Substitutions in a minibinder against GrpE

The target is protein GrpE from Candidatus Nomurabacteria.

Target sequence: MDENWRKGVEYIYSQMNTVFEEYGVKAVGEVGESFDPVIHQPVEMVPTDKKEEDHKVSSVVQKGYKLGERVLRPARVNLYEYKDGDK

Starting binder sequence: NEEEEEKEEKEEIIEKIVKANAKIVKKRLNKLSSKKLREALVIAAAEILPSIADVPKELVEEVKERVKKESPLEVFERFARKVLKNLFFQ

All structures and binding outcomes described here are computed predictions, and none has been measured.

1. The first candidate is Leu37→Phe + Ile52→Gln, both in binder helix 2. Leu37 grazes target Trp5, while Ile52 lies against target Tyr13 and Phe20 and makes a backbone hydrogen bond to Tyr65. The candidate is predicted to bind far worse than the starting design, which remains the running best. No reliable pose emerges. Placing a polar amide against aromatic rings is a plausible cause, although the bulkier Phe37 may contribute.

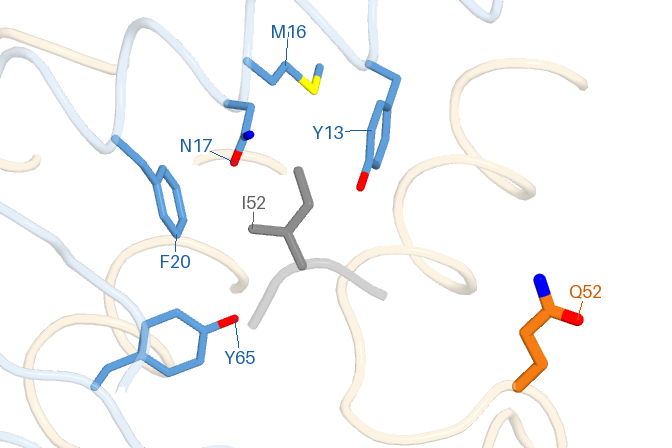
Ile52→Gln, overlaid on the earlier pose near target Tyr13, Phe20 and Tyr65, with the old side chain gray, the new one orange and target residues blue. Each close-up shows one of several predicted models, with close polar atoms joined by dashes; the discussion ignores those that don't recur across predictions.

2. Ala20→Gly + Leu84→Met alters residues in helices 1 and 4 that touch target Val19 and Phe20, respectively. It scores about level with the running best and is not kept. Met84 still meets Phe20, Gly20 only brushes Val19, and binder Leu41 leaves target Ile12 as binder Ile48 gains target Val9. Methionine seems an adequate hydrophobic replacement here.

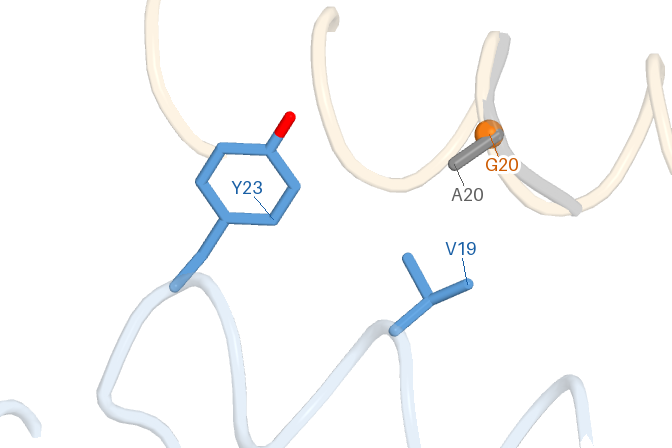
Ala20→Gly beside target Val19 and Tyr23.

3. Glu6→Gln + Phe88→Thr replaces a helix 1 glutamate salt-bridged to target Arg70 and a helix 4 ring seated among target Val25, Leu67 and Leu72. It comes out far behind in the prediction, with no dependable binding mode. Losing either the charge pair or the large nonpolar side chain could be responsible.

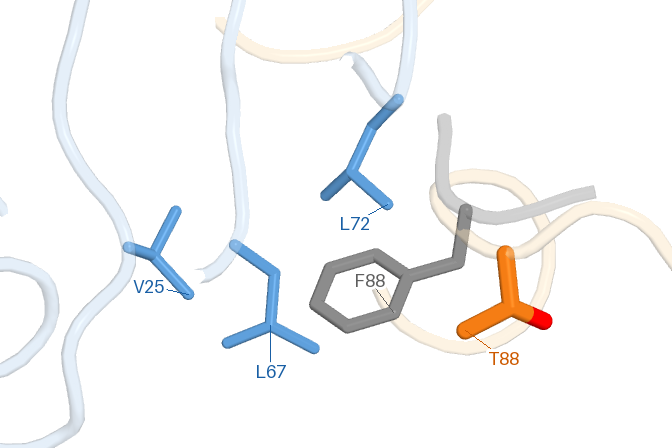
Phe88→Thr with target Val25, Leu67 and Leu72.

4. In Lys16→Phe + Val55→Ile, the original helix 1 lysine rests on target Tyr23, and the loop valine just reaches target Arg73. The candidate scores far below the running best and cannot be placed on the target with confidence. The earlier contacts do not explain so large a drop.

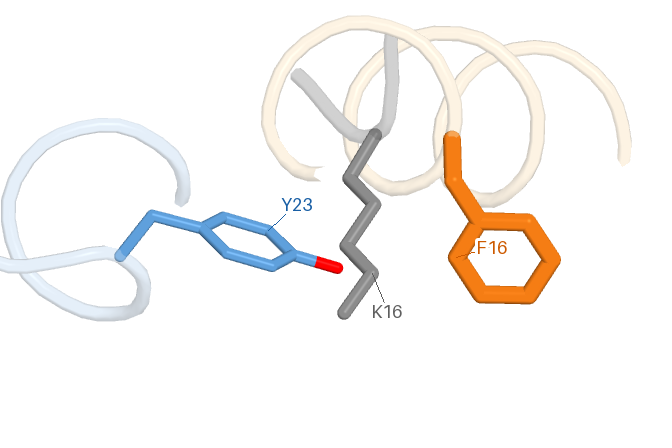
Lys16→Phe, overlaid on the earlier pose beside target Tyr23.

5. Arg28→Gln + Ala53→Leu changes a helix 1 arginine touching target Ile12 and a helix 2 alanine whose backbone hydrogen-bonds to target Arg73. It is predicted to bind better and becomes the running best. Gln28 meets target Gly8, Tyr11 and Ile12, while Leu53 keeps the hydrogen bond and reaches target Phe20 and Tyr65. Binder Leu32 also gains target Asn4 and Trp5. Leucine probably covers aromatic surface that alanine cannot reach, but neither substitution is tested alone.

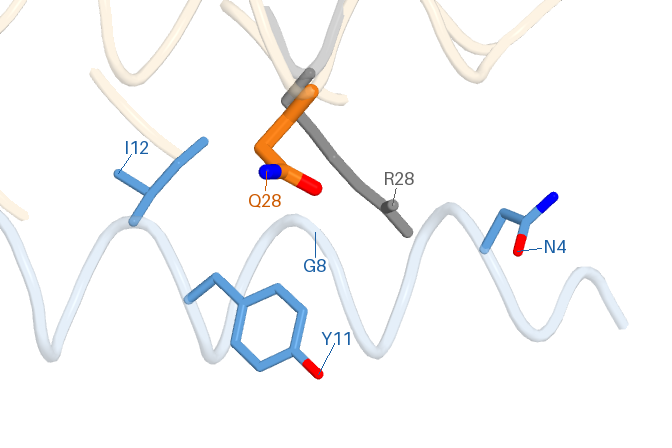
Arg28→Gln near target Gly8, Tyr11 and Ile12.

6. The next candidate is Glu39→Gln + Asp54→Gly. Glu39, in helix 2, has no persistent target partner, whereas loop residue Asp54 lies against target Gln62 and Lys63 and hydrogen-bonds to both. The pair scores below the running best. Gly54 instead forms a backbone hydrogen bond to target Tyr65, and Gln39 stays unengaged. The lost aspartate contacts and a more flexible loop are likely costs.

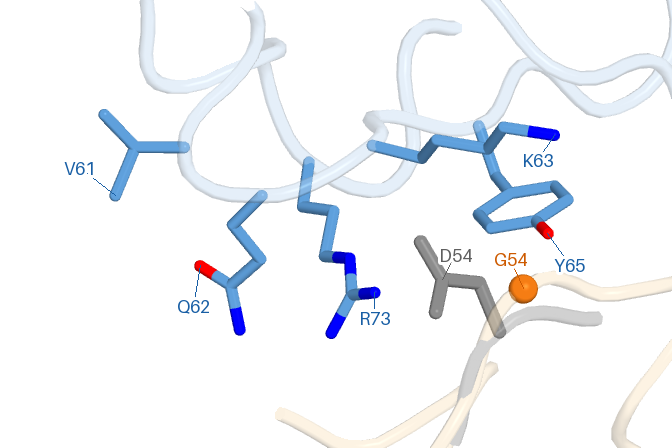
Asp54→Gly near target Gln62, Lys63 and Tyr65.

7. Lys16→His + Leu41→Gly replaces the lysine on target Tyr23 and a helix 2 leucine nestled against target Trp5, Gly8, Val9 and Ile12. Predicted binding is far worse. His16 retains Tyr23, but Gly41 only skims Trp5 and Val9. Glycine probably leaves a cavity and weakens the helix, though a cost from histidine cannot be excluded.

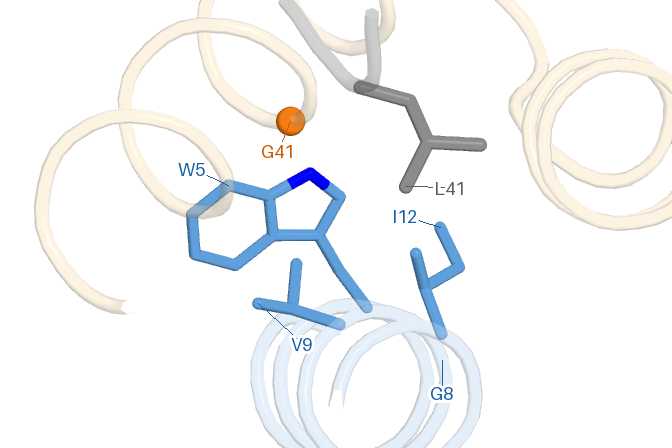
Leu41→Gly facing target Trp5, Gly8, Val9 and Ile12.

8. Leu41→Met + Ile52→Leu changes the same leucine together with Ile52, whose packing partners are now target Tyr13, Met16, Asn17 and Phe20. The prediction is essentially unchanged, and the running best stands. Met41 preserves the leucine's contacts. Leu52 loses Asn17 and Phe20 but keeps the backbone hydrogen bonds to target Lys63 and Tyr65. Both sites appear to tolerate hydrophobic residues of similar size.

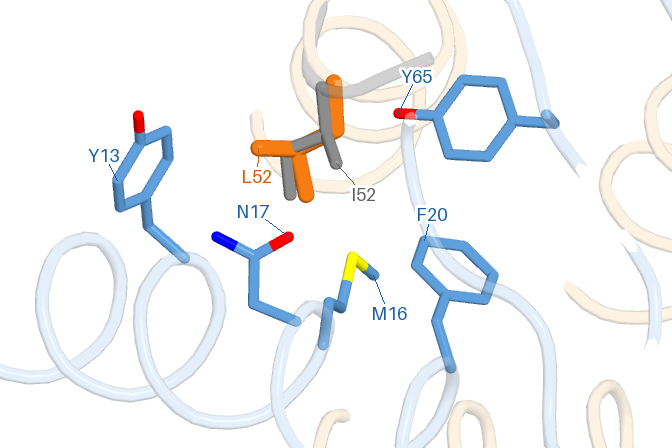
Ile52→Leu with target Tyr13, Met16, Asn17 and Phe20.

9. Ile17→Leu + Leu53→Met alters neighbors of target Phe20. Ile17, in helix 1, also touches target Tyr23, and Leu53 touches target Tyr65. The candidate comes out far behind in the prediction. Both new residues keep these partners, yet binder Phe88 loses target Val25 and Leu67, and binder Asp54 loses its hydrogen bond to target Gln62. The altered shapes may shift the binder enough to loosen other sites.

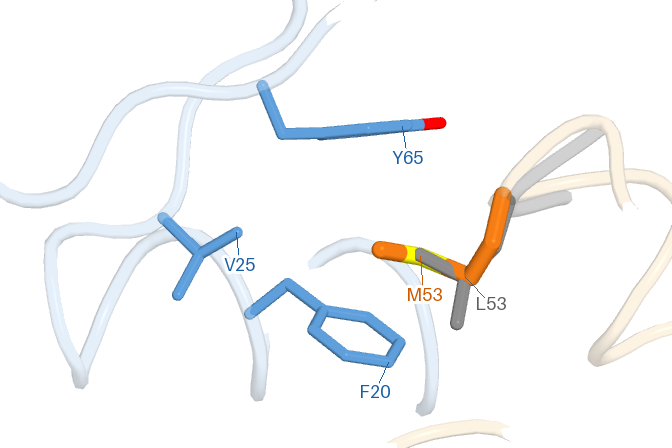
Leu53→Met beside target Phe20, Val25 and Tyr65.

10. Phe88→Leu alone replaces the ring that spans target Val25, Leu67 and Leu72. It is predicted to bind far worse. Leu88 holds only Leu72, while binder Ile13 and Asp54 lose target Leu67 and Gln62, respectively. Consistent with the threonine in candidate 3, this patch seems to need the ring's size and shape as well as its hydrophobicity.

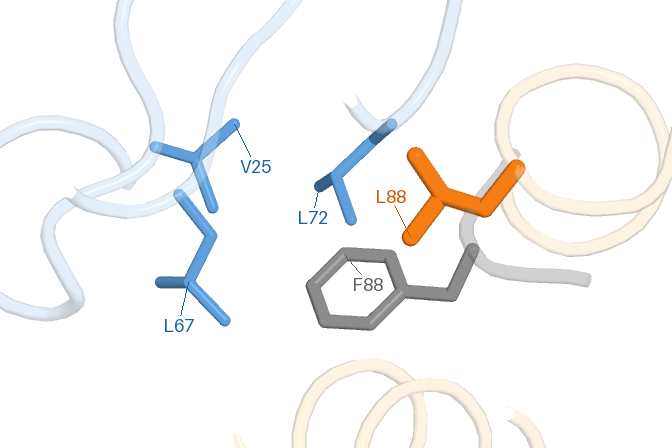
Phe88→Leu with target Val25, Leu67 and Leu72.

11. Leu53→Ile moves the branch point of the side chain lying on target Phe20 and Tyr65. It scores below the running best. Ile53 still touches both rings but lacks the backbone hydrogen bond to target Arg73, and contacts along the target helix rearrange. Branching next to the backbone may fit poorly at this end of binder helix 2.

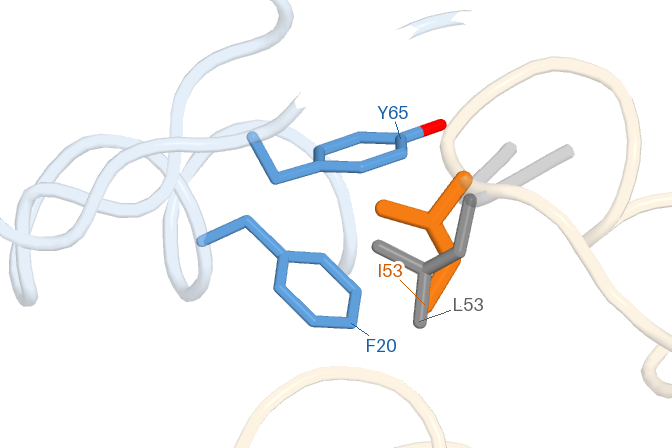
Leu53→Ile beside target Phe20 and Tyr65.

12. Phe76→Lys exchanges a helix 4 ring that contacts target Met16 for a charged side chain. The candidate falls far behind in the prediction, and no credible complex results. Burying a charge beside methionine is probably costly, and the binder's own core may also suffer.

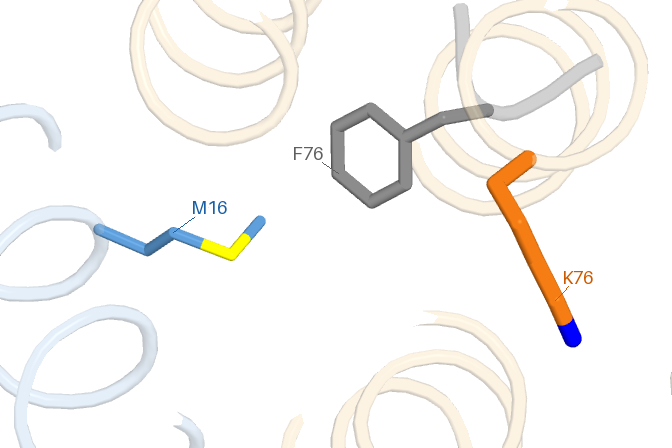
Phe76→Lys next to target Met16.

13. Leu37→Glu + Asp54→Gly replaces a leucine now touching target Asp2 and Trp5, along with the aspartate on target Gln62 and Lys63. It is predicted to bind worse. Glu37 scarcely reaches Trp5, and Gly54 again bonds to target Tyr65. The repeated decline points toward Gly54, although this substitution is never isolated and an acid near target Asp2 may also be unfavorable.

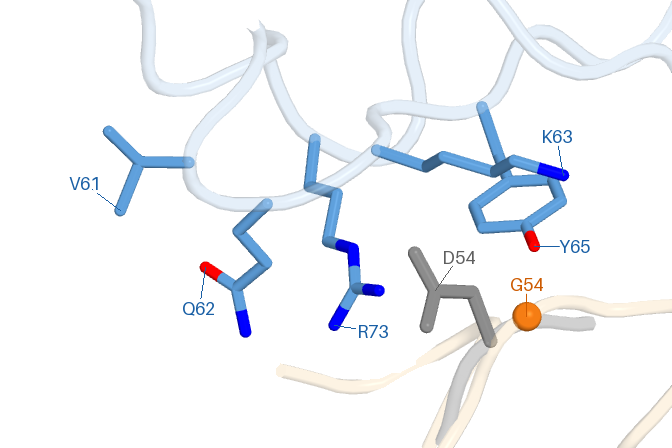
Asp54→Gly with target Gln62, Lys63, Tyr65 and Arg73.

14. Asn21→Leu + Leu32→Tyr changes a helix 1 amide against target Met16 and a loop leucine against target Asn4 and Trp5. It comes out ahead in the prediction, and both substitutions are carried forward. Leu21 spans target Met16 and Val19, and Tyr32 keeps Trp5, while binder Leu37 loses target Asp2 and Trp5. A better nonpolar match at position 21, aromatic pairing at position 32, or both may account for the gain.

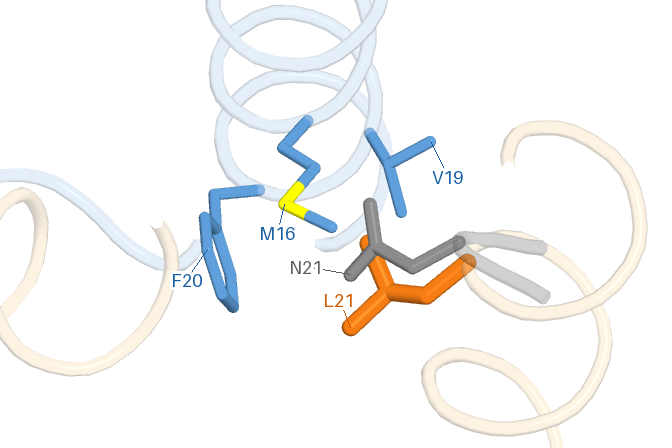
Asn21→Leu near target Met16, Val19 and Phe20.

15. Glu77→Leu alters a helix 4 residue with no lasting target contact. It scores below the running best. Leu77 does not engage the target either, so the contacts leave this result unexplained.

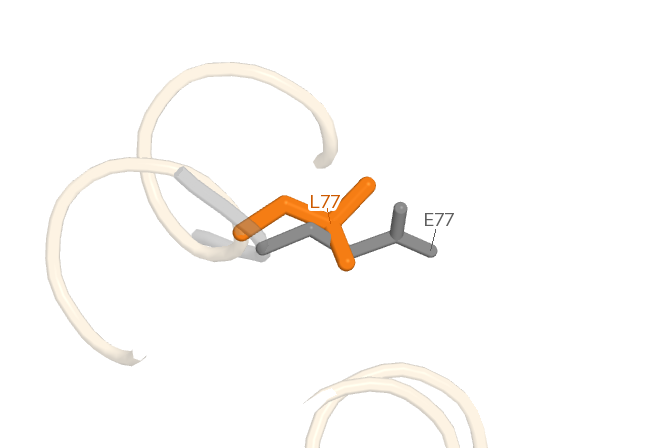
Glu77→Leu, with no target residue near enough to draw.

16. Pro50→Val replaces a helix 2 proline that has no regular partner on the target. It is predicted to bind better and becomes the running best. Val50 likewise stays off the interface, though binder Ile24 gains target Met16. Restoring the backbone NH that proline lacks may steady the helix bearing binder Ile52 and Leu53.

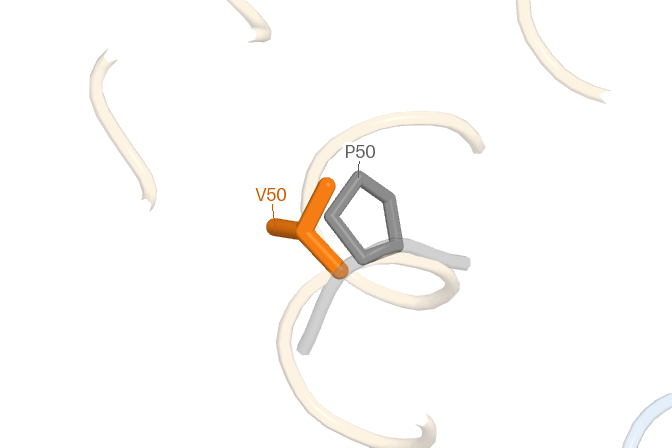
Pro50→Val, with no target residue close enough to show.

Candidate 16 is the overall best and is predicted to bind far better than the starting design. It carries Asn21→Leu + Arg28→Gln + Leu32→Tyr + Pro50→Val + Ala53→Leu.

Final binder sequence: NEEEEEKEEKEEIIEKIVKALAKIVKKQLNKYSSKKLREALVIAAAEILVSILDVPKELVEEVKERVKKESPLEVFERFARKVLKNLFFQ

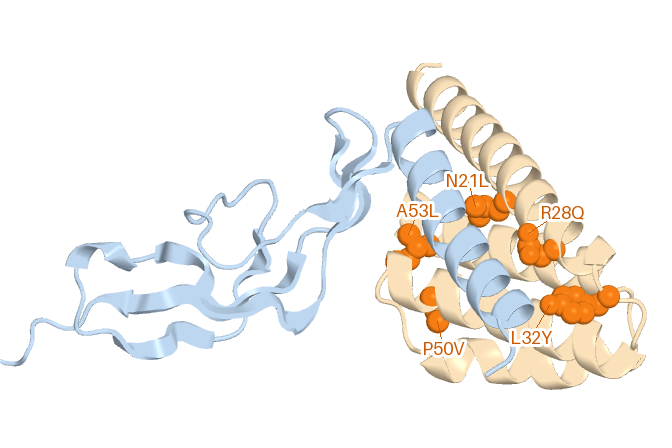
The final complex, with the target pale blue, the binder pale orange and side chains that differ from the start as orange spheres.

The predictions favor a binder that covers the nonpolar face of the GrpE helix and the adjoining strands with closely fitted hydrophobic side chains. Single substitutions give the clearest support for binder Phe88 on target Val25, Leu67 and Leu72, binder Phe76 on target Met16, and leucine over isoleucine at binder position 53, against target Phe20 and Tyr65. Paired substitutions suggest, less firmly, that the binder benefits from leucine or methionine at 41, isoleucine or leucine at 52, leucine at 21, glutamine at 28 and tyrosine at 32, with Asp54 hydrogen-bonding to target Gln62 and Lys63. Away from the interface, the predictions prefer valine to proline at binder position 50 and glutamate to leucine at 77. They disfavor smaller side chains at 88, candidates with glycine at 41 or 54, and polar or charged replacements for the hydrophobic anchors.